# Mutations in a nanobody designed against a Sinorhizobium solute binding protein

The target was a transferrin-binding protein-like solute binding protein from Sinorhizobium, or possibly one domain of it.

Target sequence: MYVDTVGYDVMSADAALDVDFGDNTARFRTNNTRLEAGGTAANLDMSGKLDIAAGGLSGNIATADQSMSGTVDGRFYGSGAQEVGGTFDLKGNSATMVGGYGTVKQP

Starting nanobody sequence: QVQLVESGGGLVQAGGSLRLSCAASGSILYPNFTGWYRQAPGKQRELVAAINHDMREIYADSVKGRFTLSRDNAKNTVYLQMNSLKPEDTAVYYCNVTWWERYWGQGTQVTVSS

Backbone model:
Amino acid sequence: MYVDTVGYDVMSADAALDVDFGDNTARFRTNNTRLEAGGTAANLDMSGKLDIAAGGLSGNIATADQSMSGTVDGRFYGSGAQEVGGTFDLKGNSATMVGGYGTVKQP
Amino acid sequence: QVQLVESGGGLVQAGGSLRLSCAASGSILYPNFTGWYRQAPGKQRELVAAINHDMREIYADSVKGRFTLSRDNAKNTVYLQMNSLKPEDTAVYYCNVTWWERYWGQGTQVTVSS
Repeated sequence: MYVDTVGYDVMSADAALDVDFGDNTARFRTNNTRLEAGGTAANLDMSGKLDIAAGGLSGNIATADQSMSGTVDGRFYGSGAQEVGGTFDLKGNSATMVGGYGTVKQP
Repeated sequence: QVQLVESGGGLVQAGGSLRLSCAASGSILYPNFTGWYRQAPGKQRELVAAINHDMREIYADSVKGRFTLSRDNAKNTVYLQMNSLKPEDTAVYYCNVTWWERYWGQGTQVTVSS
């Protein structure tokens, strides 16, 4: 799983999505954010709450340092809804972070 | 397996135009995040333009007004129209699709001479 960004650096992170079908919500988070050029950026780890409707997910997210916020979306894939993939778009002062993510249900 | 093939690069004079293509094998382009990135020698790879699943187009400030994304879903292809090219646009341009894995093309060289 990985994410990407716009502007200065290409980055990756580990994405997780904890789905609650009983409440039709999910919690999105990333960790181990790291730069392609080297080093880590845990301050840019993302988190947020998503709502599930009509086979899709959407919600608001922010970075751990709260320097950026925006939206995340997603869709379920596979016959058992075992995969989720989507995109995010965050903005801050003079910065933009965009990319895609994917998660697979753990056994 | 997803494969991405870029084409359309080349040598062009400043002020000229090129159109890059990224053809995907598979069904992954729509609605996934799709972007164009570039890397000049000695520099980090940077995003040039991207399209989210909501059809929002995002452009780096340095290319706004000059570059235009488009997508042909029937051909599973994304295009980057580059107009008013400048020498600083010289780079290898990469197509990217990101889902549960990040897929890159091999890159296509764009060289803009003064």

The site comprised target strand residues between Thr71 and Gly102, together with loop residues Tyr2 to Ser12, Glu36 and Ala37. Numbering was sequential along each chain and followed no antibody scheme. All structures and effects on binding described here came from computational prediction, not from experiment.

Each candidate was built from and compared with the template, the best design up to that point. The first template was the starting nanobody, which could not be placed reliably on the target.

## P31D, T98S and R102L

These mutations altered binder Pro31 in CDR1 and Thr98 and Arg102 in CDR3, none of which had assignable contacts. Once this candidate was considered, binding was expected to decrease relative to the template. Its placement remained uncertain, leaving the loss unexplained.

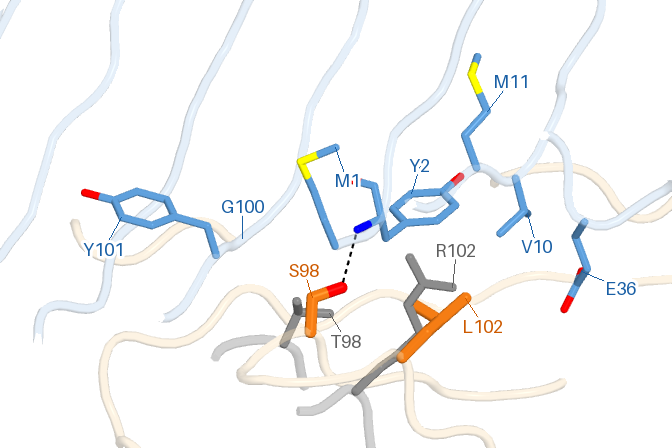
R102L and T98S near target Tyr2, Met11 and Tyr101, with old side chains gray, new ones orange and target residues blue. In every panel, a dashed line is a polar contact in that particular model; the text follows the consensus of the predictions, so the two can differ.

## H53I

Binder His53 in CDR2, with no known partner, became isoleucine. The swap was predicted to leave the nanobody a weaker binder. No dependable arrangement emerged to suggest why.

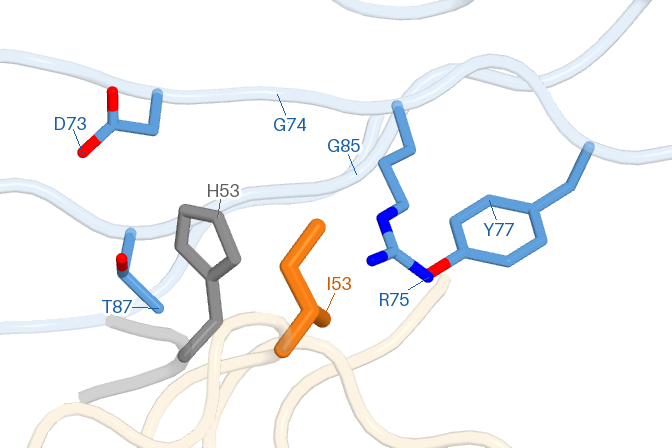
H53I with target Asp73, Arg75 and Thr87.

## P31I, W99Q and R102F

This candidate replaced binder Pro31 in CDR1 and Trp99 and Arg102 in CDR3, all without defined contacts. There was reason to expect binding to be neither stronger nor weaker. The complex stayed unresolved, and the template was kept.

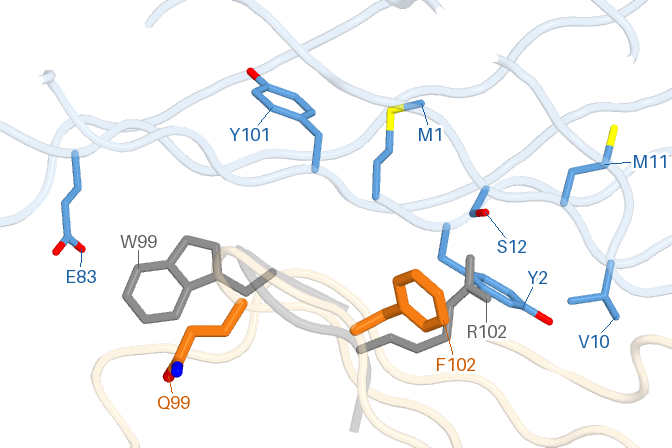
R102F and W99Q with target Tyr2, Glu83 and Tyr101.

## F33G

Binder Phe33 in CDR1, whose partners were likewise unknown, lost its side chain. Were F33G adopted, the target was predicted to be held more weakly. Losing an aromatic surface may have mattered, but no reliable contacts supported this inference.

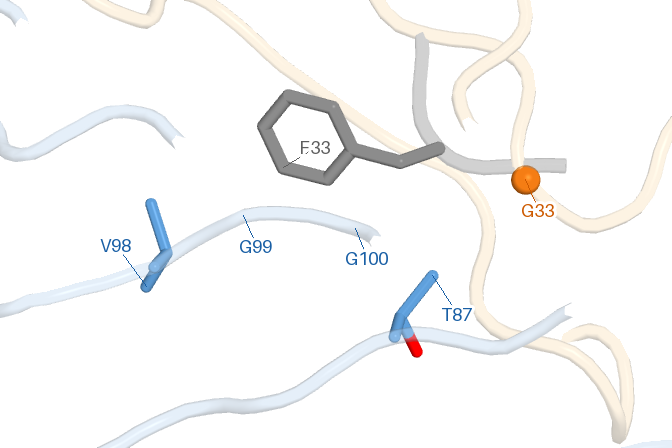
F33G with target Thr87, Val98 and Gly100.

## F33R and E101W

Binder Phe33 became arginine and CDR3 Glu101 became tryptophan, again without established contacts. In terms of predicted binding, the pair was a step backward. The orientation remained doubtful, and neither mutation could be singled out.

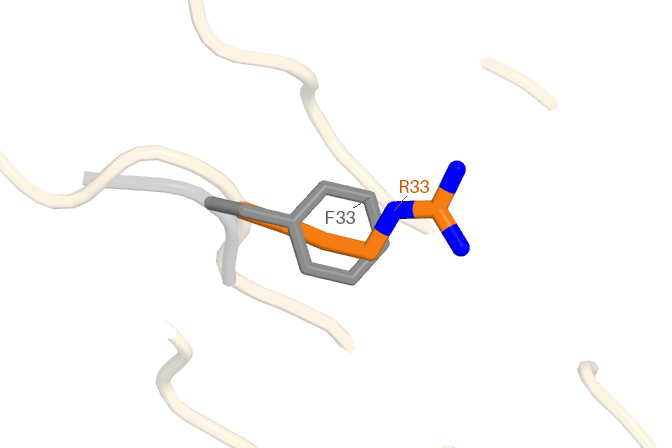
F33R with the old binder laid onto the new pose and no target residue near enough to draw.

## I58Y and W100R

These mutations replaced binder Ile58 in CDR2 and Trp100 in CDR3, neither yet located against the target. With both in place, binding was expected to increase, and the candidate became the template.

The nanobody now took up a well-defined position. Its Tyr58 rested against target Val6, and its Arg100 formed a salt bridge with target Glu83. A ring on a hydrophobic residue and a pairing of opposite charges could each have helped, but their contributions were not separated.

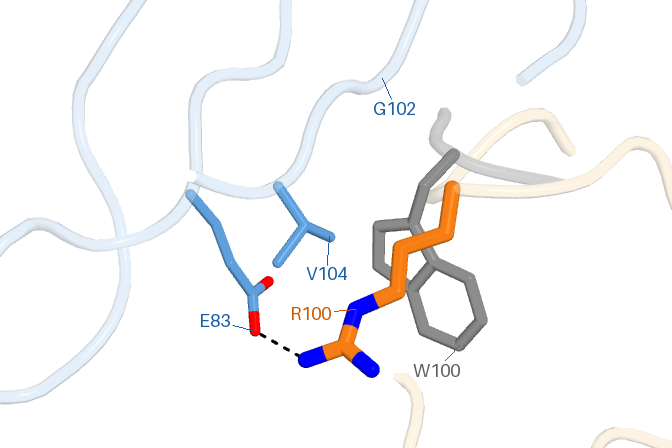
W100R with target Glu83, Gly102 and Val104.

## D54E, E101Y and R102Y

Binder Asp54 in CDR2 lay near the similarly charged target Asp73, and binder Glu101 grazed target Tyr2. Binder Arg102 leaned on target Tyr2, paired with Asp4 and hydrogen-bonded to the Val3 and Met11 backbone. Swapping in the three mutations was predicted to give a weaker binder. The defined placement disappeared. Keeping the acidic clash while giving up the arginine's bonds may have contributed.

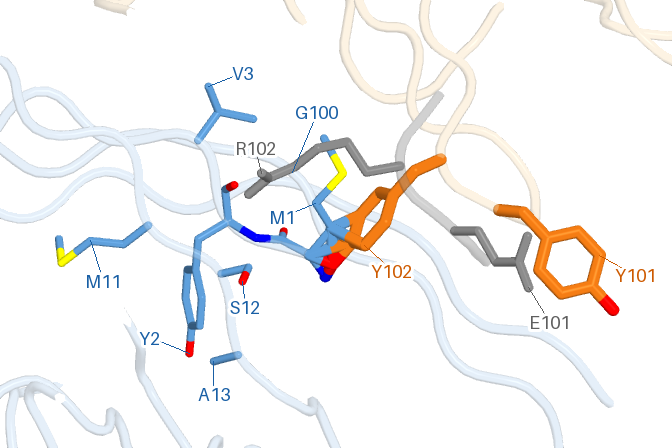
R102Y and E101Y with target Tyr2, Val3 and Met11.

## D54Q, R100I and R102L

This candidate neutralized binder Asp54, near target Asp73, and removed the binder arginines paired with target Glu83 and Asp4. There was reason to expect essentially unchanged binding, and the template stayed.

Binder Gln54 brushed target Asp73, binder Ile100 lay against target Tyr77 and Glu83, and binder Leu102 met target Tyr2. Elsewhere, binder Gln44 reached target Ala37, while binder Asn52 and Arg56 lost their bonds to target Thr87 and Asp73, respectively. Reduced repulsion and nonpolar contact may have offset the lost polar interactions.

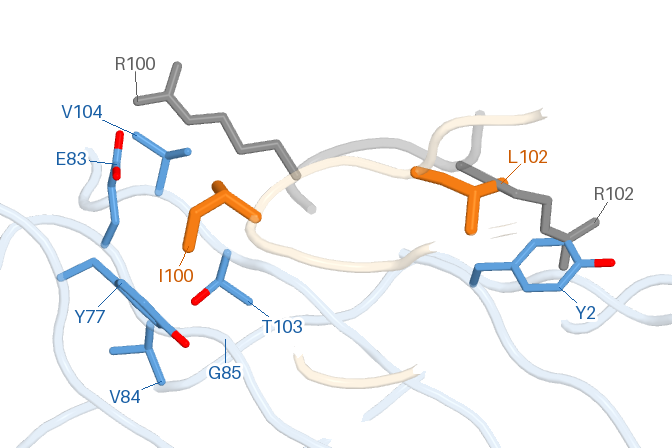
R100I and R102L with target Tyr2, Tyr77 and Glu83.

## N32D, N52I and N96R

Binder Asn32 in CDR1 covered target Gly85 and Gly86 and bonded to the Tyr101 backbone. Binder Asn52 in CDR2 hydrogen-bonded to target Thr87, and binder Asn96 in CDR3 only skimmed target Asp4. Were all three replaced, the target was expected to be held more weakly. The candidate had no trustworthy placement, perhaps partly because aspartate and isoleucine lack the hydrogen-bond-donating amide of asparagine.

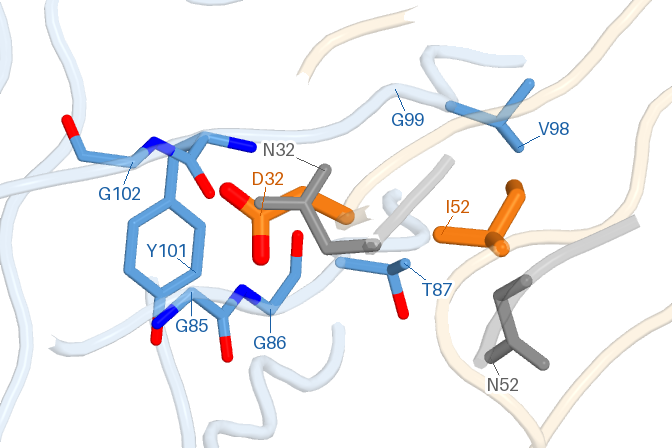
N32D and N52I, laid onto the earlier design's pose, with target Gly85, Thr87 and Tyr101.

## R56G and T98I

Binder Arg56 in CDR2 formed a salt bridge with target Asp73 and a hydrogen bond with Thr87, while binder Thr98 sat against target Gly100 and Tyr101. In predicted binding, this pair was a large step backward. The complex became uncertain. Glycine could not replace the arginine's bonds, and isoleucine may have been too bulky so near the target backbone.

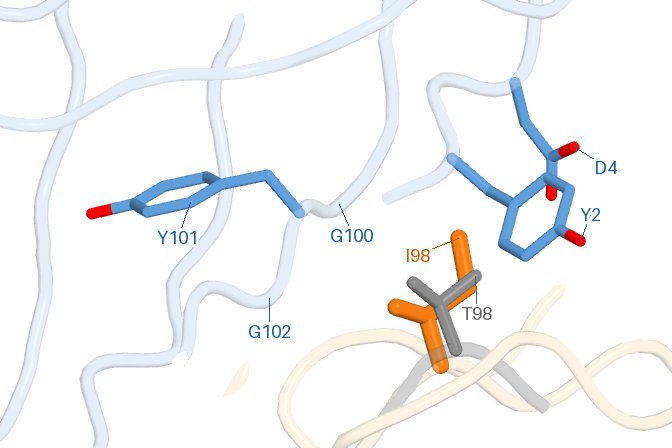
T98I with target Tyr2, Gly100 and Tyr101.

## D54Q and T98H

Here the mutated binder residues were Asp54, beside target Asp73, and Thr98, against target Gly100 and Tyr101. Once both were changed, binding was expected to decrease sharply. No convincing pose remained. Since D54Q had been tolerated in another combination, crowding by histidine was the likelier cause.

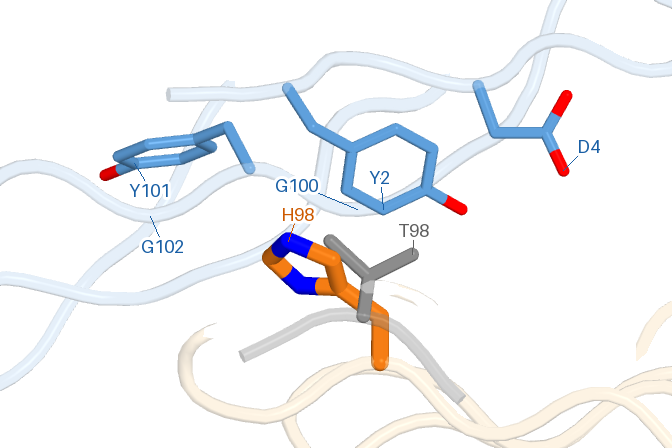
T98H with target Tyr2, Gly100 and Tyr101.

## D54S, R56K and R102F

These mutations affected binder Asp54 and Arg56, both near target Asp73, and binder Arg102, bonded to the target's N-terminal loop. Swapping them in was predicted to leave an equally good binder, so the template was retained.

Binder Ser54 had no lasting contact, and binder Lys56 paired with target Asp89 instead. Binder Phe102 spread over target Tyr2, Val3, Asp4 and Gly100, plausibly compensating for the arginine's bonds.

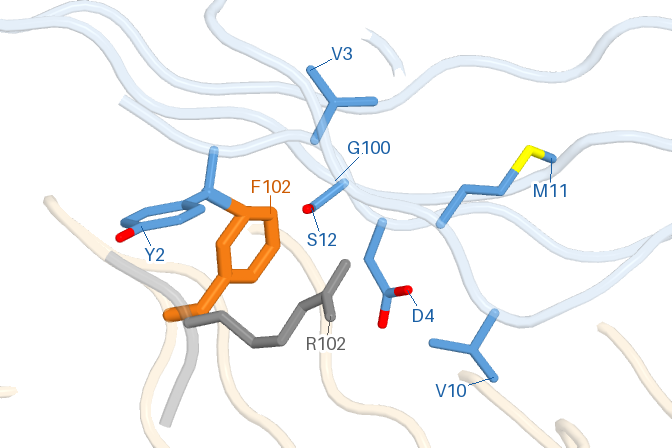
R102F with target Tyr2, Val3, Asp4 and Gly100.

## L29D, N52L and H53I

Binder Leu29 in CDR1 had no persistent partner, binder Asn52 bonded to target Thr87, and binder His53 rested on target Arg75. There was reason to expect stronger binding from this candidate, which became the template.

Binder Asp29 remained free, while binder Leu52 lay on target Thr87 and Asp89. Binder Ile53 fitted against target Asp73, Gly74, Arg75 and Thr87, with a backbone hydrogen bond to the last. Binder Tyr37 took over target Val6 from Tyr58, and binder Glu101 gained a backbone bond to target Tyr2. The aliphatic pair probably seated CDR2 more closely on the strands. However, H53I alone had lowered the starting design's predicted binding, so any benefit from it depended on context.

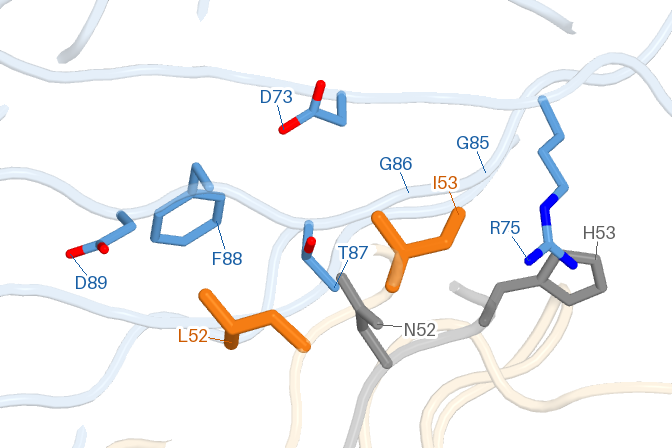
H53I and N52L with target Asp73, Arg75, Thr87 and Asp89.

## F33Q

Binder Phe33 covered target Thr87, Val98, Gly99 and Gly100. Were glutamine adopted there, the target was predicted to be held far more weakly. The nanobody no longer settled into a reliable position. Glycines leave a strand's surface exposed to a flat ring, and the losses with glycine, arginine and glutamine all fitted a need for such a ring.

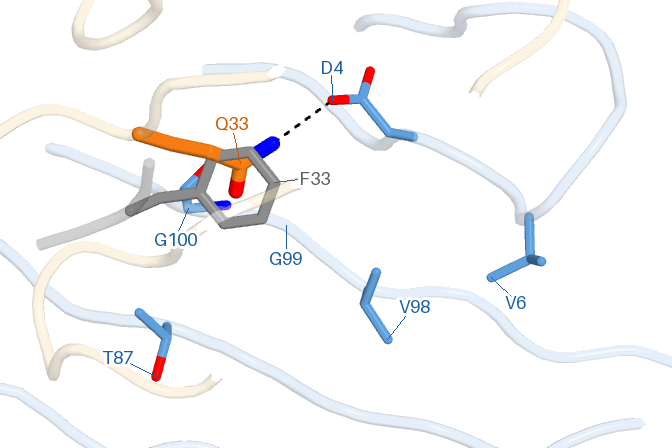
F33Q with target Thr87, Val98, Gly99 and Gly100.

## N32V, Y58D and R100Y

Binder Asn32 now hydrogen-bonded to target Tyr77, binder Tyr58 lay over target Thr96 and Val98, and binder Arg100 engaged target Glu83 and Tyr2. In terms of predicted binding, replacing them was a step backward.

Binder Val32 still touched target Tyr77, Gly85 and Gly86 but lacked the hydrogen bond, and binder Asp58 scarcely reached its partners. Binder Tyr100 met target Glu83 and Val104 without a salt bridge. These losses apparently outweighed a new backbone bond between binder Ile53 and target Arg75.

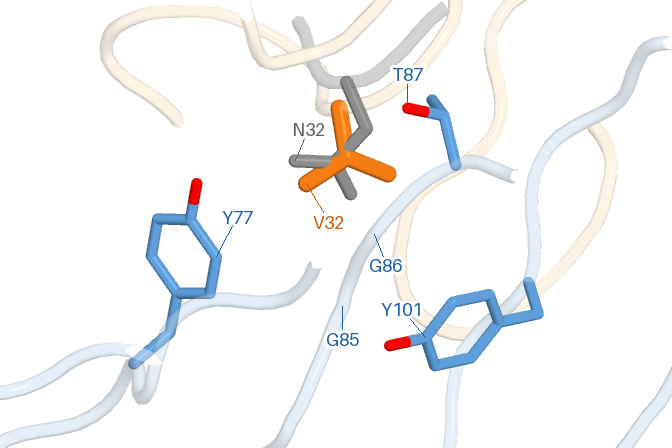
N32V with target Tyr77, Gly85 and Gly86.

## R102K

Binder Arg102 contacted target Tyr2 and formed a salt bridge with Asp4. With lysine substituted, binding was expected to stay level, and the template was unchanged. The lysine held no consistent contact, suggesting that the arginine's interactions added little overall.

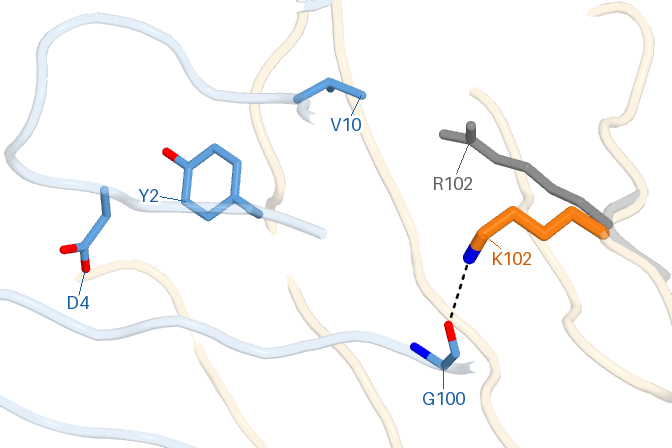
R102K with target Tyr2, Asp4 and Val10.

## W99G

Binder Trp99 in CDR3 made only glancing contact with target Tyr77. Swapping in glycine was predicted to give a stronger binder, and this candidate became the template.

Binder Gly99 lightly touched target Tyr101 and Gly102. Binder Tyr30 gained contact with target Tyr77, Leu52 with target Val98, and Arg102 with the target Val3 backbone. Binder Asn32, Arg56 and Thr98 lost contacts with target Gly85, Thr71 and Tyr101, respectively. Removing a bulky, little-used ring may have let the loops settle. The earlier W99Q had brought no gain, though alongside other mutations in an unplaced design.

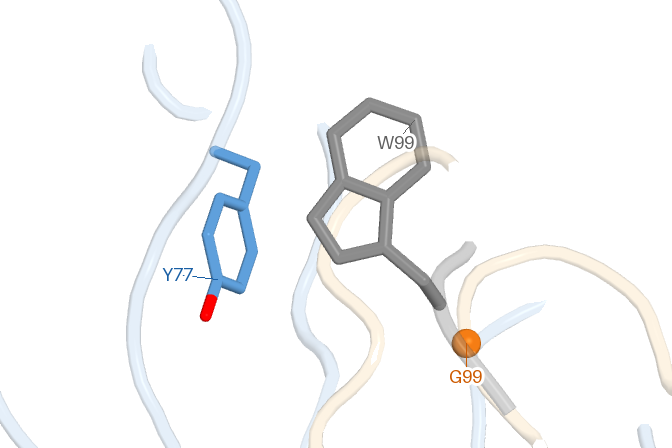
W99G with target Tyr77.

## N32L and T34S

In CDR1, binder Asn32 bonded to target Tyr77 and touched Gly86, whereas binder Thr34 had no regular partner. There was reason to expect much weaker binding from this pair. Its placement was unreliable. Leucine could not keep the hydrogen bond, although an indirect effect of serine on the loop was also possible.

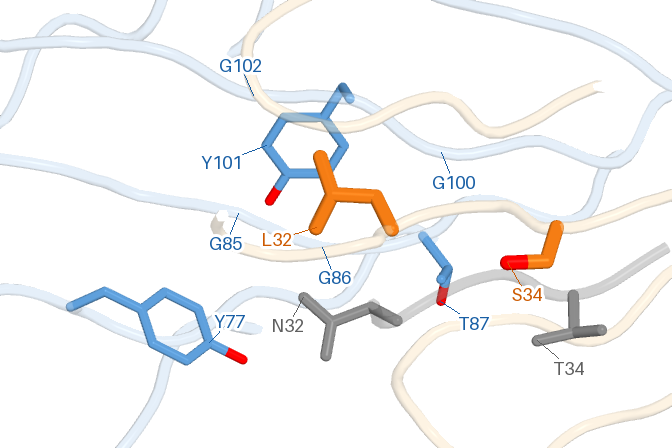
N32L and T34S with target Tyr77, Gly85 and Gly86.

## N32L, R56K and T98L

Binder Asn32 bonded to target Tyr77, binder Arg56 bridged target Asp73 and Asp89, and binder Thr98 touched target Tyr2 and Gly100. Were these mutations adopted, a far weaker hold on the target was predicted.

Binder Leu32 lay on target Gly85 and Gly86, binder Lys56 bonded only to target Thr71, and binder Leu98 kept only target Gly100. Binder Leu47 gained target Val98, but binder Phe33, Tyr37 and Arg102 lost contacts with target Gly100, Val10 and Val3, respectively. Lost polar bonds and added bulk probably disturbed the fit together.

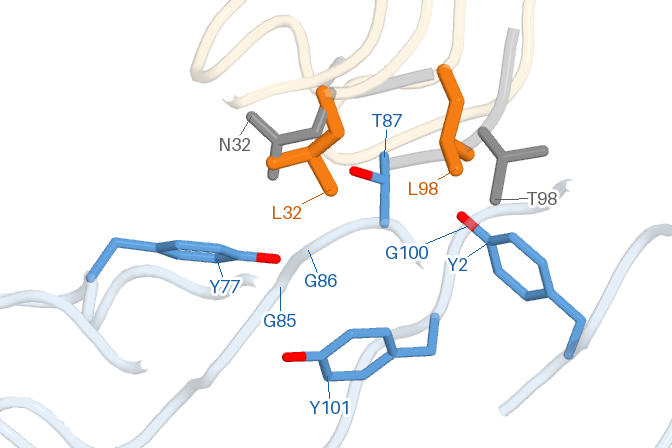
N32L and T98L with target Tyr2, Tyr77, Gly86 and Gly100.

## The best design and the target's preferences

The best design carried L29D, N52L, H53I, I58Y, W99G and W100R. It had a confidently modelled interface and far better predicted binding than the starting nanobody.

Final sequence: QVQLVESGGGLVQAGGSLRLSCAASGSIDYPNFTGWYRQAPGKQRELVAAILIDMREYYADSVKGRFTLSRDNAKNTVYLQMNSLKPEDTAVYYCNVTGRERYWGQGTQVTVSS

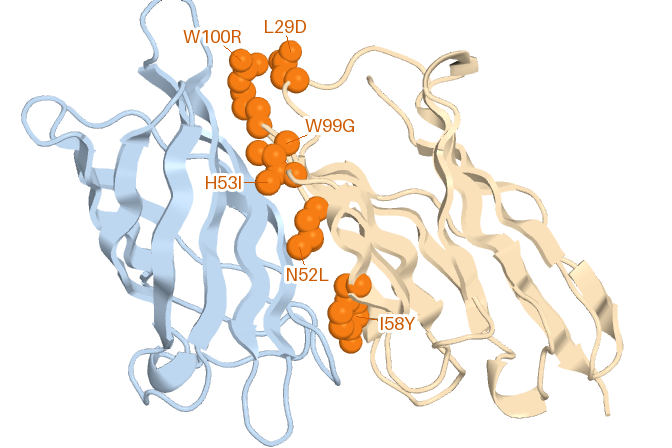
The whole final complex, with the target pale blue, the binder pale orange and side chains differing from the start as orange spheres.

The predictions favored close, largely nonpolar coverage of the target's glycine-rich strands. The clearest requirement was the ring of binder Phe33 over target Thr87 and Val98 to Gly100. Around it, the favored binder residues were aliphatic at 52 and 53, near target Thr87, tyrosine at 58, over target Val6, Thr96 and Val98, and glycine at 99. Binder Asn32 and Thr98 appeared best left small and polar, since every candidate altering either lost predicted binding, although neither was mutated alone.

Binder Arg56 complemented target Asp73 and Asp89, and binder Tyr30 and Arg100 met target Glu83. Binder framework residues Tyr37, Arg45, Leu47 and Trp104 covered the target's N-terminal loop but were never varied. Charge pairing appeared negotiable, as binder position 102 tolerated lysine alone, and positions 100 and 102 accepted hydrophobic residues in some combinations. The predictions argued chiefly against removing the ring at binder position 33, losing the amide at 32, or adding bulk at 98 and keeping it at 99.